The target is a copper chaperone from Bacteroidota.

Target sequence: MNTENILLFKSNIKTASDKFAVERILDIHPHIEQWTVDQQDEDCILRVISPRLTHNHVIDMVRGCGYHCEELKD

Starting nanobody, numbered sequentially along the chain: QVQLVESGGGLVQAGGSLRLSCAASGFTGDIFFTAWFRRAPGKEREFVAAIFSIGGYTSYTDSVKGRFTISRDHAKNTVSLQMNSLRPEDTAVYYCATVLEDERGPYWGQGTRVTVSA

Folding the sequences together gives this model.
């Protein structure tokens, strides 16, 4: 398991409908190996596994879908 | 029937330019996003660029930033990819994919070939 490829974000992807909207781009992106969103978390943590994408790449896509997305920092 | 037709591919020398078009037809309603992907011989498909209906947001893979511009003509349901400063590494078959705002899709075109000679 390569944990160095995990990208984490705070988001407002709260509902199943929100998740469905975002998955339309994330599921077809060839450089995203896996993604999940923890909709039970107050920050709706988005987790993306990608060896080639940066945080900004993912942020642009999620914002393009109409949702807030920012890098999760300590 | 929803159809996407790519056009504008061809042979060009390094440093040259091409403009690809993705024309969408056969549906009612609005496009959520259109994205371009490419596949070079013997390589995996990679993401190139996307344009979203909300706010005109765009996304580009790093290797094409500053050289490629994605744009949308909403009245014609056409998305274009302006490719400048082309390099041999840009040689690939380019595909567009479109997802509609009512969640239909993704719909894919058949691809247009771009060859960049040294």
């Amino acid at each position: 398991m390569n944990t160095e490829n995990i990208l984490l974000f705070k988001s407002n992807i709260k509902t199943a409908s929100d998740k469905f909207a975002v998955e339309r781009i994330l599921d077809i992106h060839p450089h995203i190996e896996q993604w999940t969103v923890d909709q039970q978390d107050e920050d709706c943590i988005l987790r993306v596994i990608s060896p080639r994408l940066t945080h900004n790449h993912v942020i642009d896509m999620v914002r393009g879908c109409g949702y807030h997305c920012e890098e999760l920092k300590d | 029937q929803v159809q996407l037709v790519e056009s504008g591919g061809g042979l060009v020398q390094a440093g040259g330019s091409l403009r690809l078009s993705c024309a969408a037809s056969g549906f009612t309603g609005d496009i959520f996003f259109t994205a371009w992907f490419r596949r070079a011989p013997g390589k995996e498909r990679e993401f190139v660029a996307a344009i979203f209906s909300i706010g005109g947001y765009t996304s580009y893979t790093d290797s094409v930033k500053g050289r490629f511009t994605i744009s949308r003509d909403h009245a014609k349901n056409t998305v274009s990819l302006q490719m400048n400063s082309l390099r041999p590494e840009d040689t690939a078959v380019y595909y567009c994919a479109t997802v509609l705002e009512d969640e239909r899709g993704p719909y894919w075109g058949q691809g247009t070939r771009v060859t960049v000679s040294a």

All structures and binding effects described here are computed predictions, not measurements.

## Design 1: R104W

Does R104W strengthen the binder's hold on the target? No, predicted binding is weaker than for the starting design, the reference until another beats it. Arg104 in the binder's CDR3 only grazes target Arg24. The tryptophan variant cannot be placed reliably, and so slight an original contact does not explain the loss.

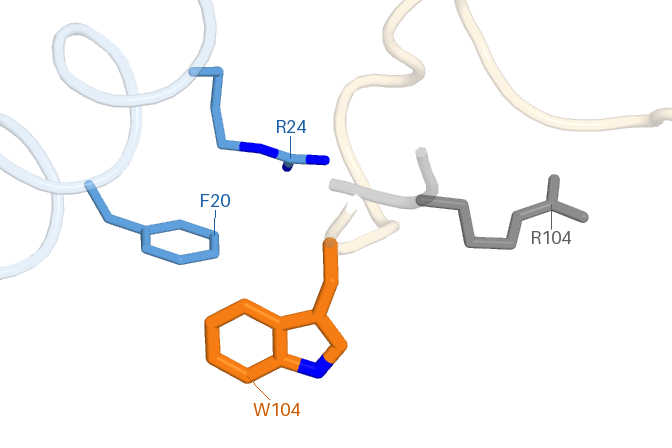
R104W laid onto the reference pose near target Phe20 and Arg24, with the old side chain gray, the new one orange and target residues blue. Throughout, dashed lines are the polar contacts of just the one model drawn; the discussion ignores those that don't recur across predictions.

## Design 2: T58A

What does T58A do to the interaction? Nothing notable is predicted, and the reference stays. Thr58 in CDR2 brushes target Asp60, while alanine makes no lasting contact, so the threonine hydroxyl seems to contribute little.

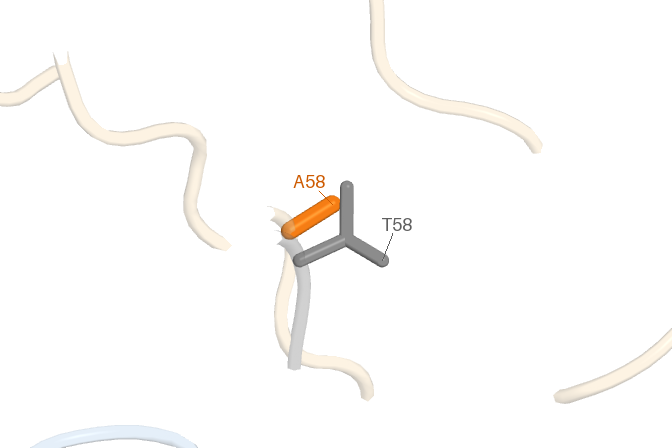
T58A, with no target residue close enough to be drawn.

## Design 3: F33L

How would affinity compare if the binder differed only by F33L? It is predicted to be lower. Phe33 in CDR1 lies against target Arg24, Ile25 and Ile28, and the leucine variant has no dependable pose. Leucine is also hydrophobic, but probably covers this helical surface less well than a broad ring.

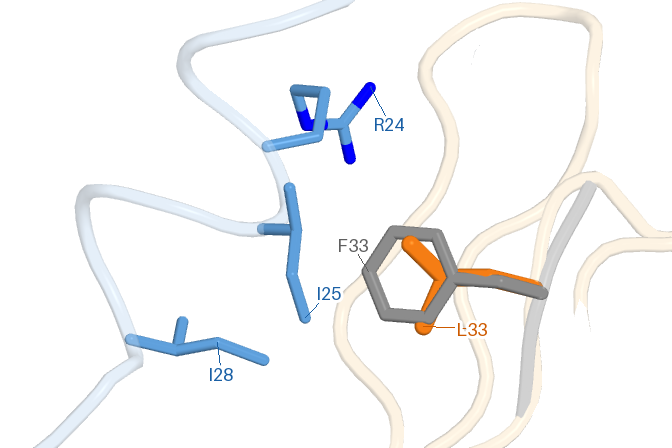
F33L laid onto the reference pose, with target Arg24, Ile25 and Ile28.

## Design 4: F52N

Would skipping F52N mean missing a better binder? No, predicted binding declines. Phe52 in CDR2 rests on target Met61, Gly64 and Cys65. The new contacts are uncertain, but a small polar amide is likely a poor match for this largely nonpolar patch.

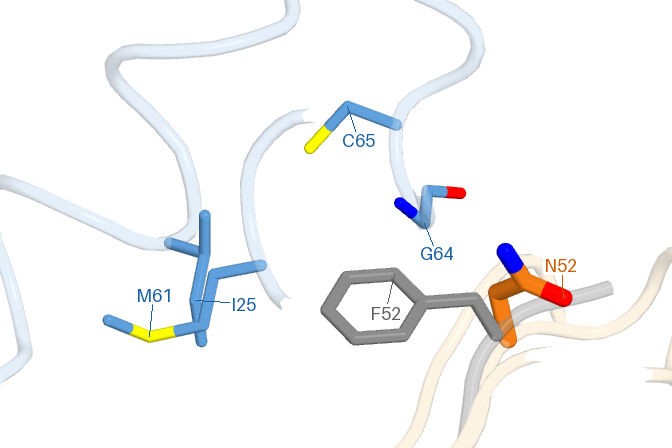
F52N laid onto the reference pose, with target Ile25, Met61, Gly64 and Cys65.

## Design 5: Y57G/S59F

What is the binding outcome of Y57G/S59F? Binding is predicted to be impaired. In CDR2, Tyr57 leans on target Arg63 and Gly64, while Ser59 skims target His57, Asp60 and Met61. The variant yields no trustworthy pose, and the cause could be the ring removed, the ring added or both.

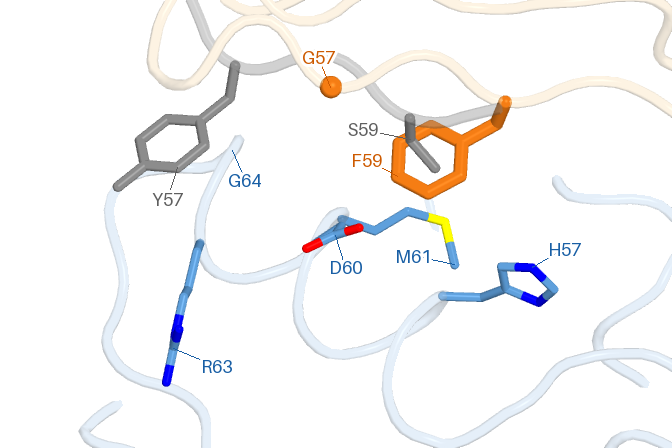
Y57G/S59F, with target His57, Asp60, Met61, Arg63 and Gly64.

## Design 6: F33Q

Is binding stronger or weaker with F33Q? Weaker, the prediction says. Glutamine replaces the CDR1 ring that covers target Arg24, Ile25 and Ile28, and its own placement is unclear. With both leucine and glutamine falling short, the aromatic ring appears to matter.

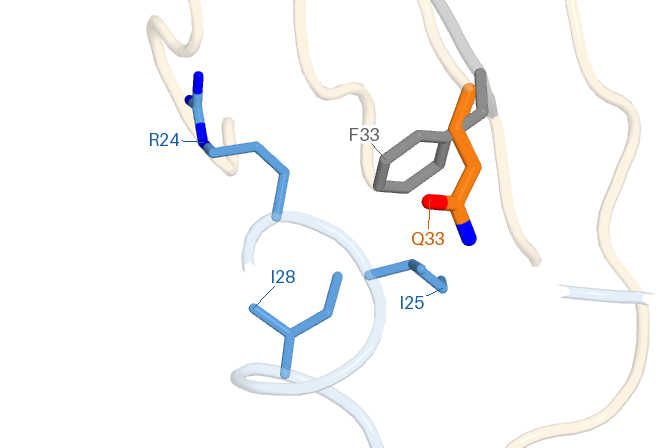
F33Q laid onto the reference pose, with target Arg24, Ile25 and Ile28.

## Design 7: F33W

Does F33W strengthen the hold on the target? No, predicted binding stays roughly level, so the binder keeps Phe33. Tryptophan meets the same target residues, Arg24, Ile25 and Ile28. This suggests that the site favors an aromatic face but gains nothing from a larger one.

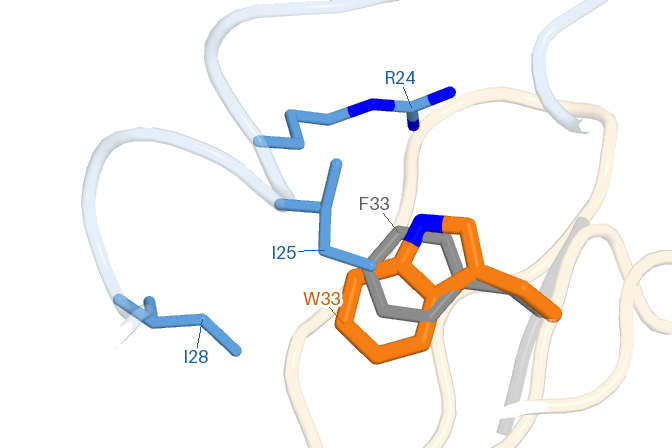
F33W, with target Arg24, Ile25 and Ile28.

## Design 8: V99Y

What does V99Y do to the interaction? The modelled interaction holds about steady, and the mutation is not kept. At this CDR3 position, valine and tyrosine both sit against target Arg24. Binder Phe32 gains contact with that arginine while binder Gly105 loses its backbone hydrogen bond to it, changes that may offset each other.

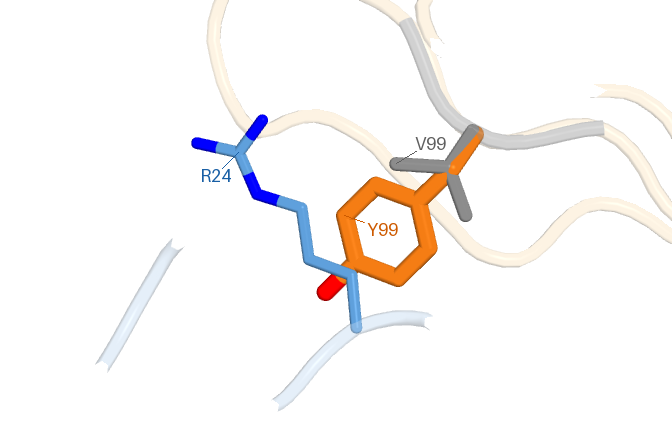
V99Y, with target Arg24.

## Design 9: I54P/Y57G

How would affinity compare with only I54P/Y57G changed? It is predicted to be comparable, and the reference stands. In CDR2, Ile54's packing against target Gly66 gives way to a glancing proline contact with Gly64. Gly57 loses the tyrosine's contacts with target Arg63 and Gly64, and binder Gly105 loses its hydrogen bond to Arg24. The contacts do not explain why these losses are tolerated.

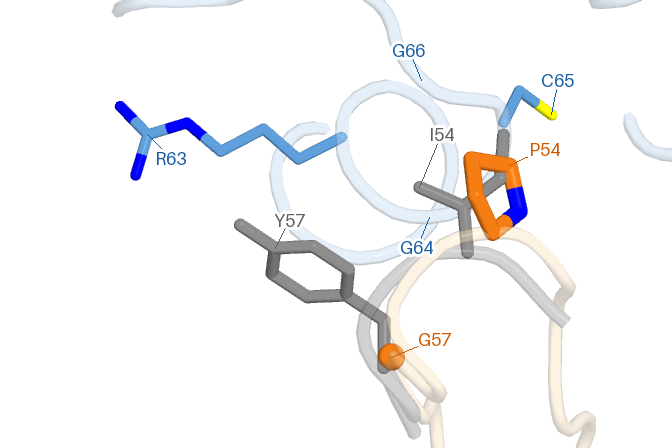
I54P/Y57G, with target Arg63, Gly64, Cys65 and Gly66.

## Design 10: I54R/Y57H

Would skipping I54R/Y57H mean missing a better binder? Yes, it is predicted to bind better and becomes the reference. Where Ile54 rests against target Gly66, Arg54 hydrogen-bonds to the backbone of Cys65. Binder His57 preserves the tyrosine's packing against target Arg63 and Gly64, though binder Gly105 loses its bond to Arg24. Arginine's reach to the backbone may help, but neither mutation is tested alone.

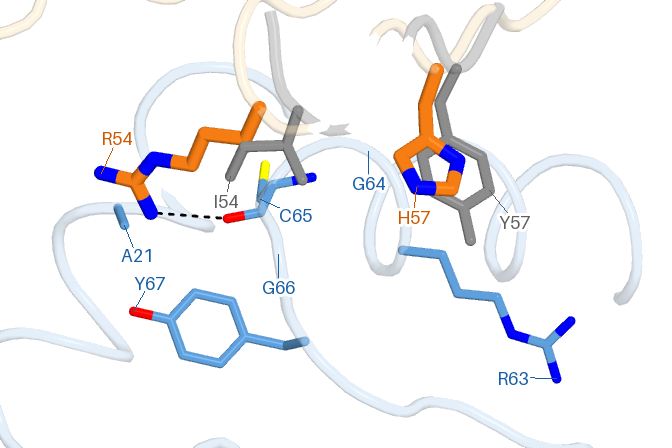
I54R/Y57H, with target Ala21, Arg63, Gly64, Cys65, Gly66 and Tyr67.

## Design 11: S59R

What is the binding outcome of S59R? Predicted binding is severely impaired. Ser59 in CDR2 lightly touches target His57, Asp60 and Met61, and the arginine variant has no reliable pose. A long, charged side chain may not fit where serine does.

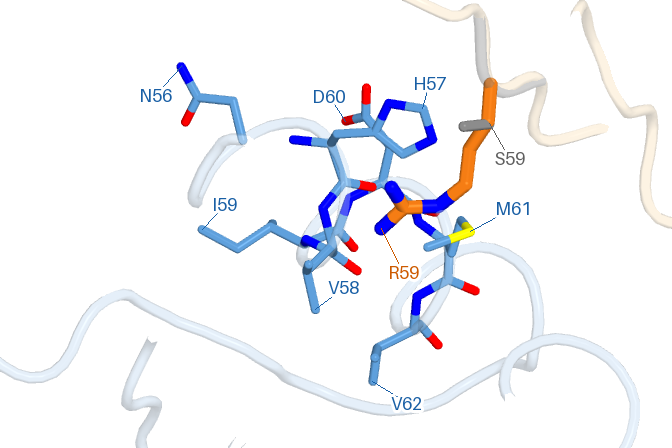
S59R laid onto the reference pose, with target residues Asn56 through Val62.

## Design 12: S59N

Is binding stronger or weaker with S59N? Much weaker, by prediction. Serine's faint contacts with target His57, Asp60 and Met61 give way to an uncertain placement. Asparagine is neutral and only modestly larger, so limited room would explain this and the arginine result better than charge does.

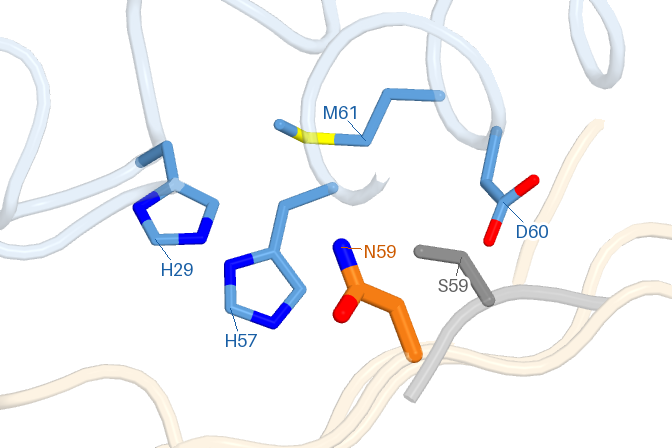
S59N, with target His29, His57, Asp60 and Met61.

## Design 13: G55N

Does G55N strengthen the hold on the target? Yes, predicted binding is far stronger, and this design becomes the reference. Gly55 in CDR2 has no stable target contact, whereas Asn55 hydrogen-bonds to the backbone of target Arg63 and Gly64 and nestles against Gly64. The backbone of binder Arg104 also gains a bond to target Arg24. The gain plausibly comes from an amide pairing with exposed backbone at a helix end.

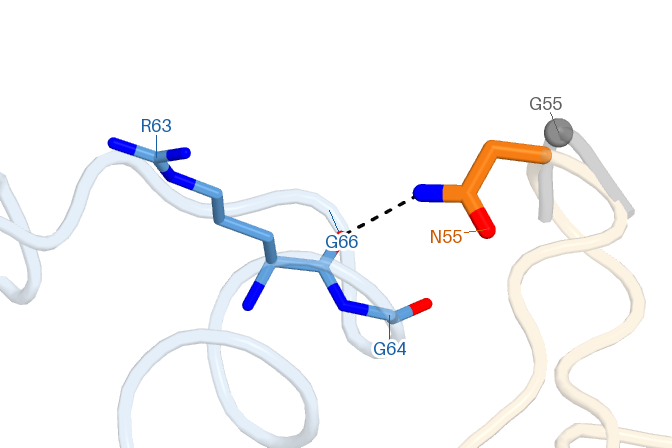
G55N, with target Arg63, Gly64 and Gly66.

## Design 14: F32S/L100Y

What does F32S/L100Y do to the interaction? It greatly loosens the modelled interaction. In the reference, Phe32 in CDR1 covers target Ala21, Arg24 and Cys65, while Leu100 in CDR3 hardly reaches Arg24. Ser32 and the Tyr100 backbone each hydrogen-bond to that arginine, and binder Asp62 gains packing against target His57. These additions may not repay the lost phenyl ring, although the two mutations' effects cannot be separated.

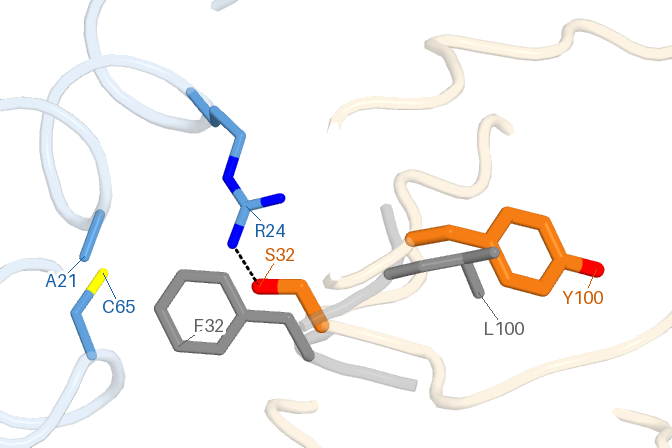
F32S/L100Y, with target Ala21, Arg24 and Cys65.

## Design 15: E103Y

How would affinity compare with only E103Y changed? It is predicted to be higher, making this the new reference. Glu103 in CDR3 lies against target Phe20 alone, while tyrosine spans Phe20, Ala21 and Arg24. A ring probably suits this helix face better than a carboxylate, enough to outweigh the loss of binder Arg104's backbone bond to Arg24.

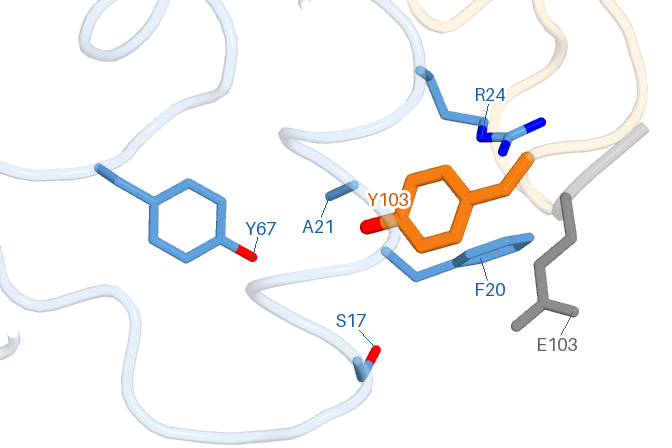
E103Y, with target Ser17, Phe20, Ala21, Arg24 and Tyr67.

## Design 16: N55T/Y103D

Would skipping N55T/Y103D mean missing a better binder? No, predicted binding falls sharply. The pair removes the CDR2 amide that bonds to the backbone of target Arg63 and the CDR3 ring that covers target Phe20, Ala21 and Arg24. Threonine and aspartate may be too short to substitute, but no dependable pose emerges and each one's share is unknown.

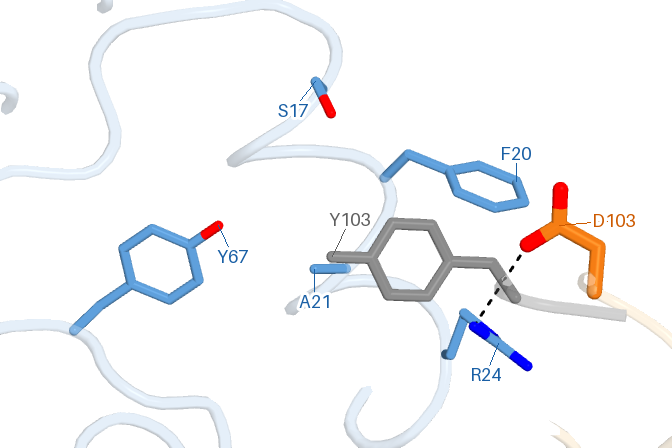
The Y103D mutation, with target Ser17, Phe20, Ala21, Arg24 and Tyr67.

## Design 17: H57G/V99L

What is the binding outcome of H57G/V99L? Computed binding is greatly impaired. In the reference, binder His57 in CDR2 bonds to the backbone of target Asp60 and lies against Asp60 and Gly64, while Val99 in CDR3 meets target Arg24. The variant's contacts are unresolved. Losing histidine may matter, but glycine is tolerated here in I54P/Y57G, so leucine or the altered CDR2 surroundings could also be responsible.

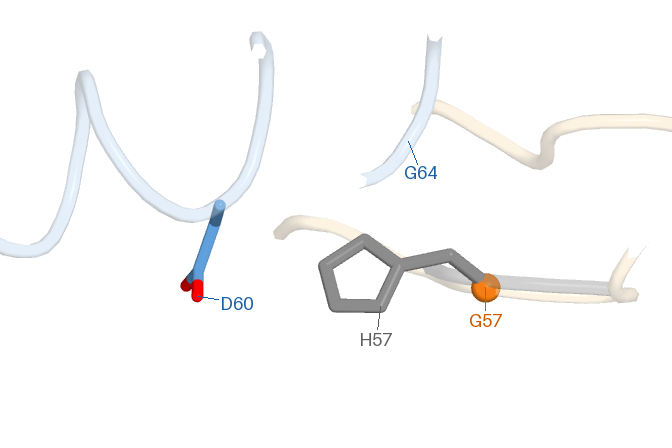
H57G laid onto the reference pose, with target Asp60 and Gly64.

## What the target favors

The best design overall is design 15, which carries I54R/G55N/Y57H/E103Y and is predicted to bind far better than the start.

Final sequence: QVQLVESGGGLVQAGGSLRLSCAASGFTGDIFFTAWFRRAPGKEREFVAAIFSRNGHTSYTDSVKGRFTISRDHAKNTVSLQMNSLRPEDTAVYYCATVLEDYRGPYWGQGTRVTVSA

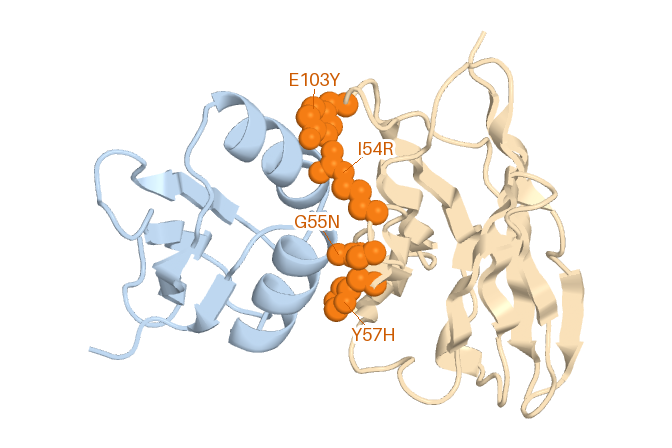
The final complex, with the target pale blue, the binder pale orange and side chains that differ from the start as orange spheres.

The predictions favor aromatic side chains over the target's helices. Binder Phe32, Phe33 and Tyr103 surround target Arg24 and cover the surface from Phe20 to Ile28, while binder Phe52 covers target Met61, Gly64 and Cys65. Position 33 also accepts tryptophan, and position 99 takes valine or tyrosine.

Along the target backbone from Asp60 to Cys65, the predictions favor hydrogen-bonding side chains in CDR2, most clearly Asn55, with Arg54 and His57 supported as a pair. The binder's framework adds contacts that no mutation tests: Phe37 and Phe47 against target Ile28 to Pro30, Glu44 with target His31 and Arg52, and Asp62 with target His57.

In the binder, the predictions argue against trading the rings at 33 and 52 for smaller nonaromatic side chains and, less directly, against doing so at 32. They also favor keeping Ser59 small and avoiding tryptophan at 104, since a position with little target contact is not necessarily free to change.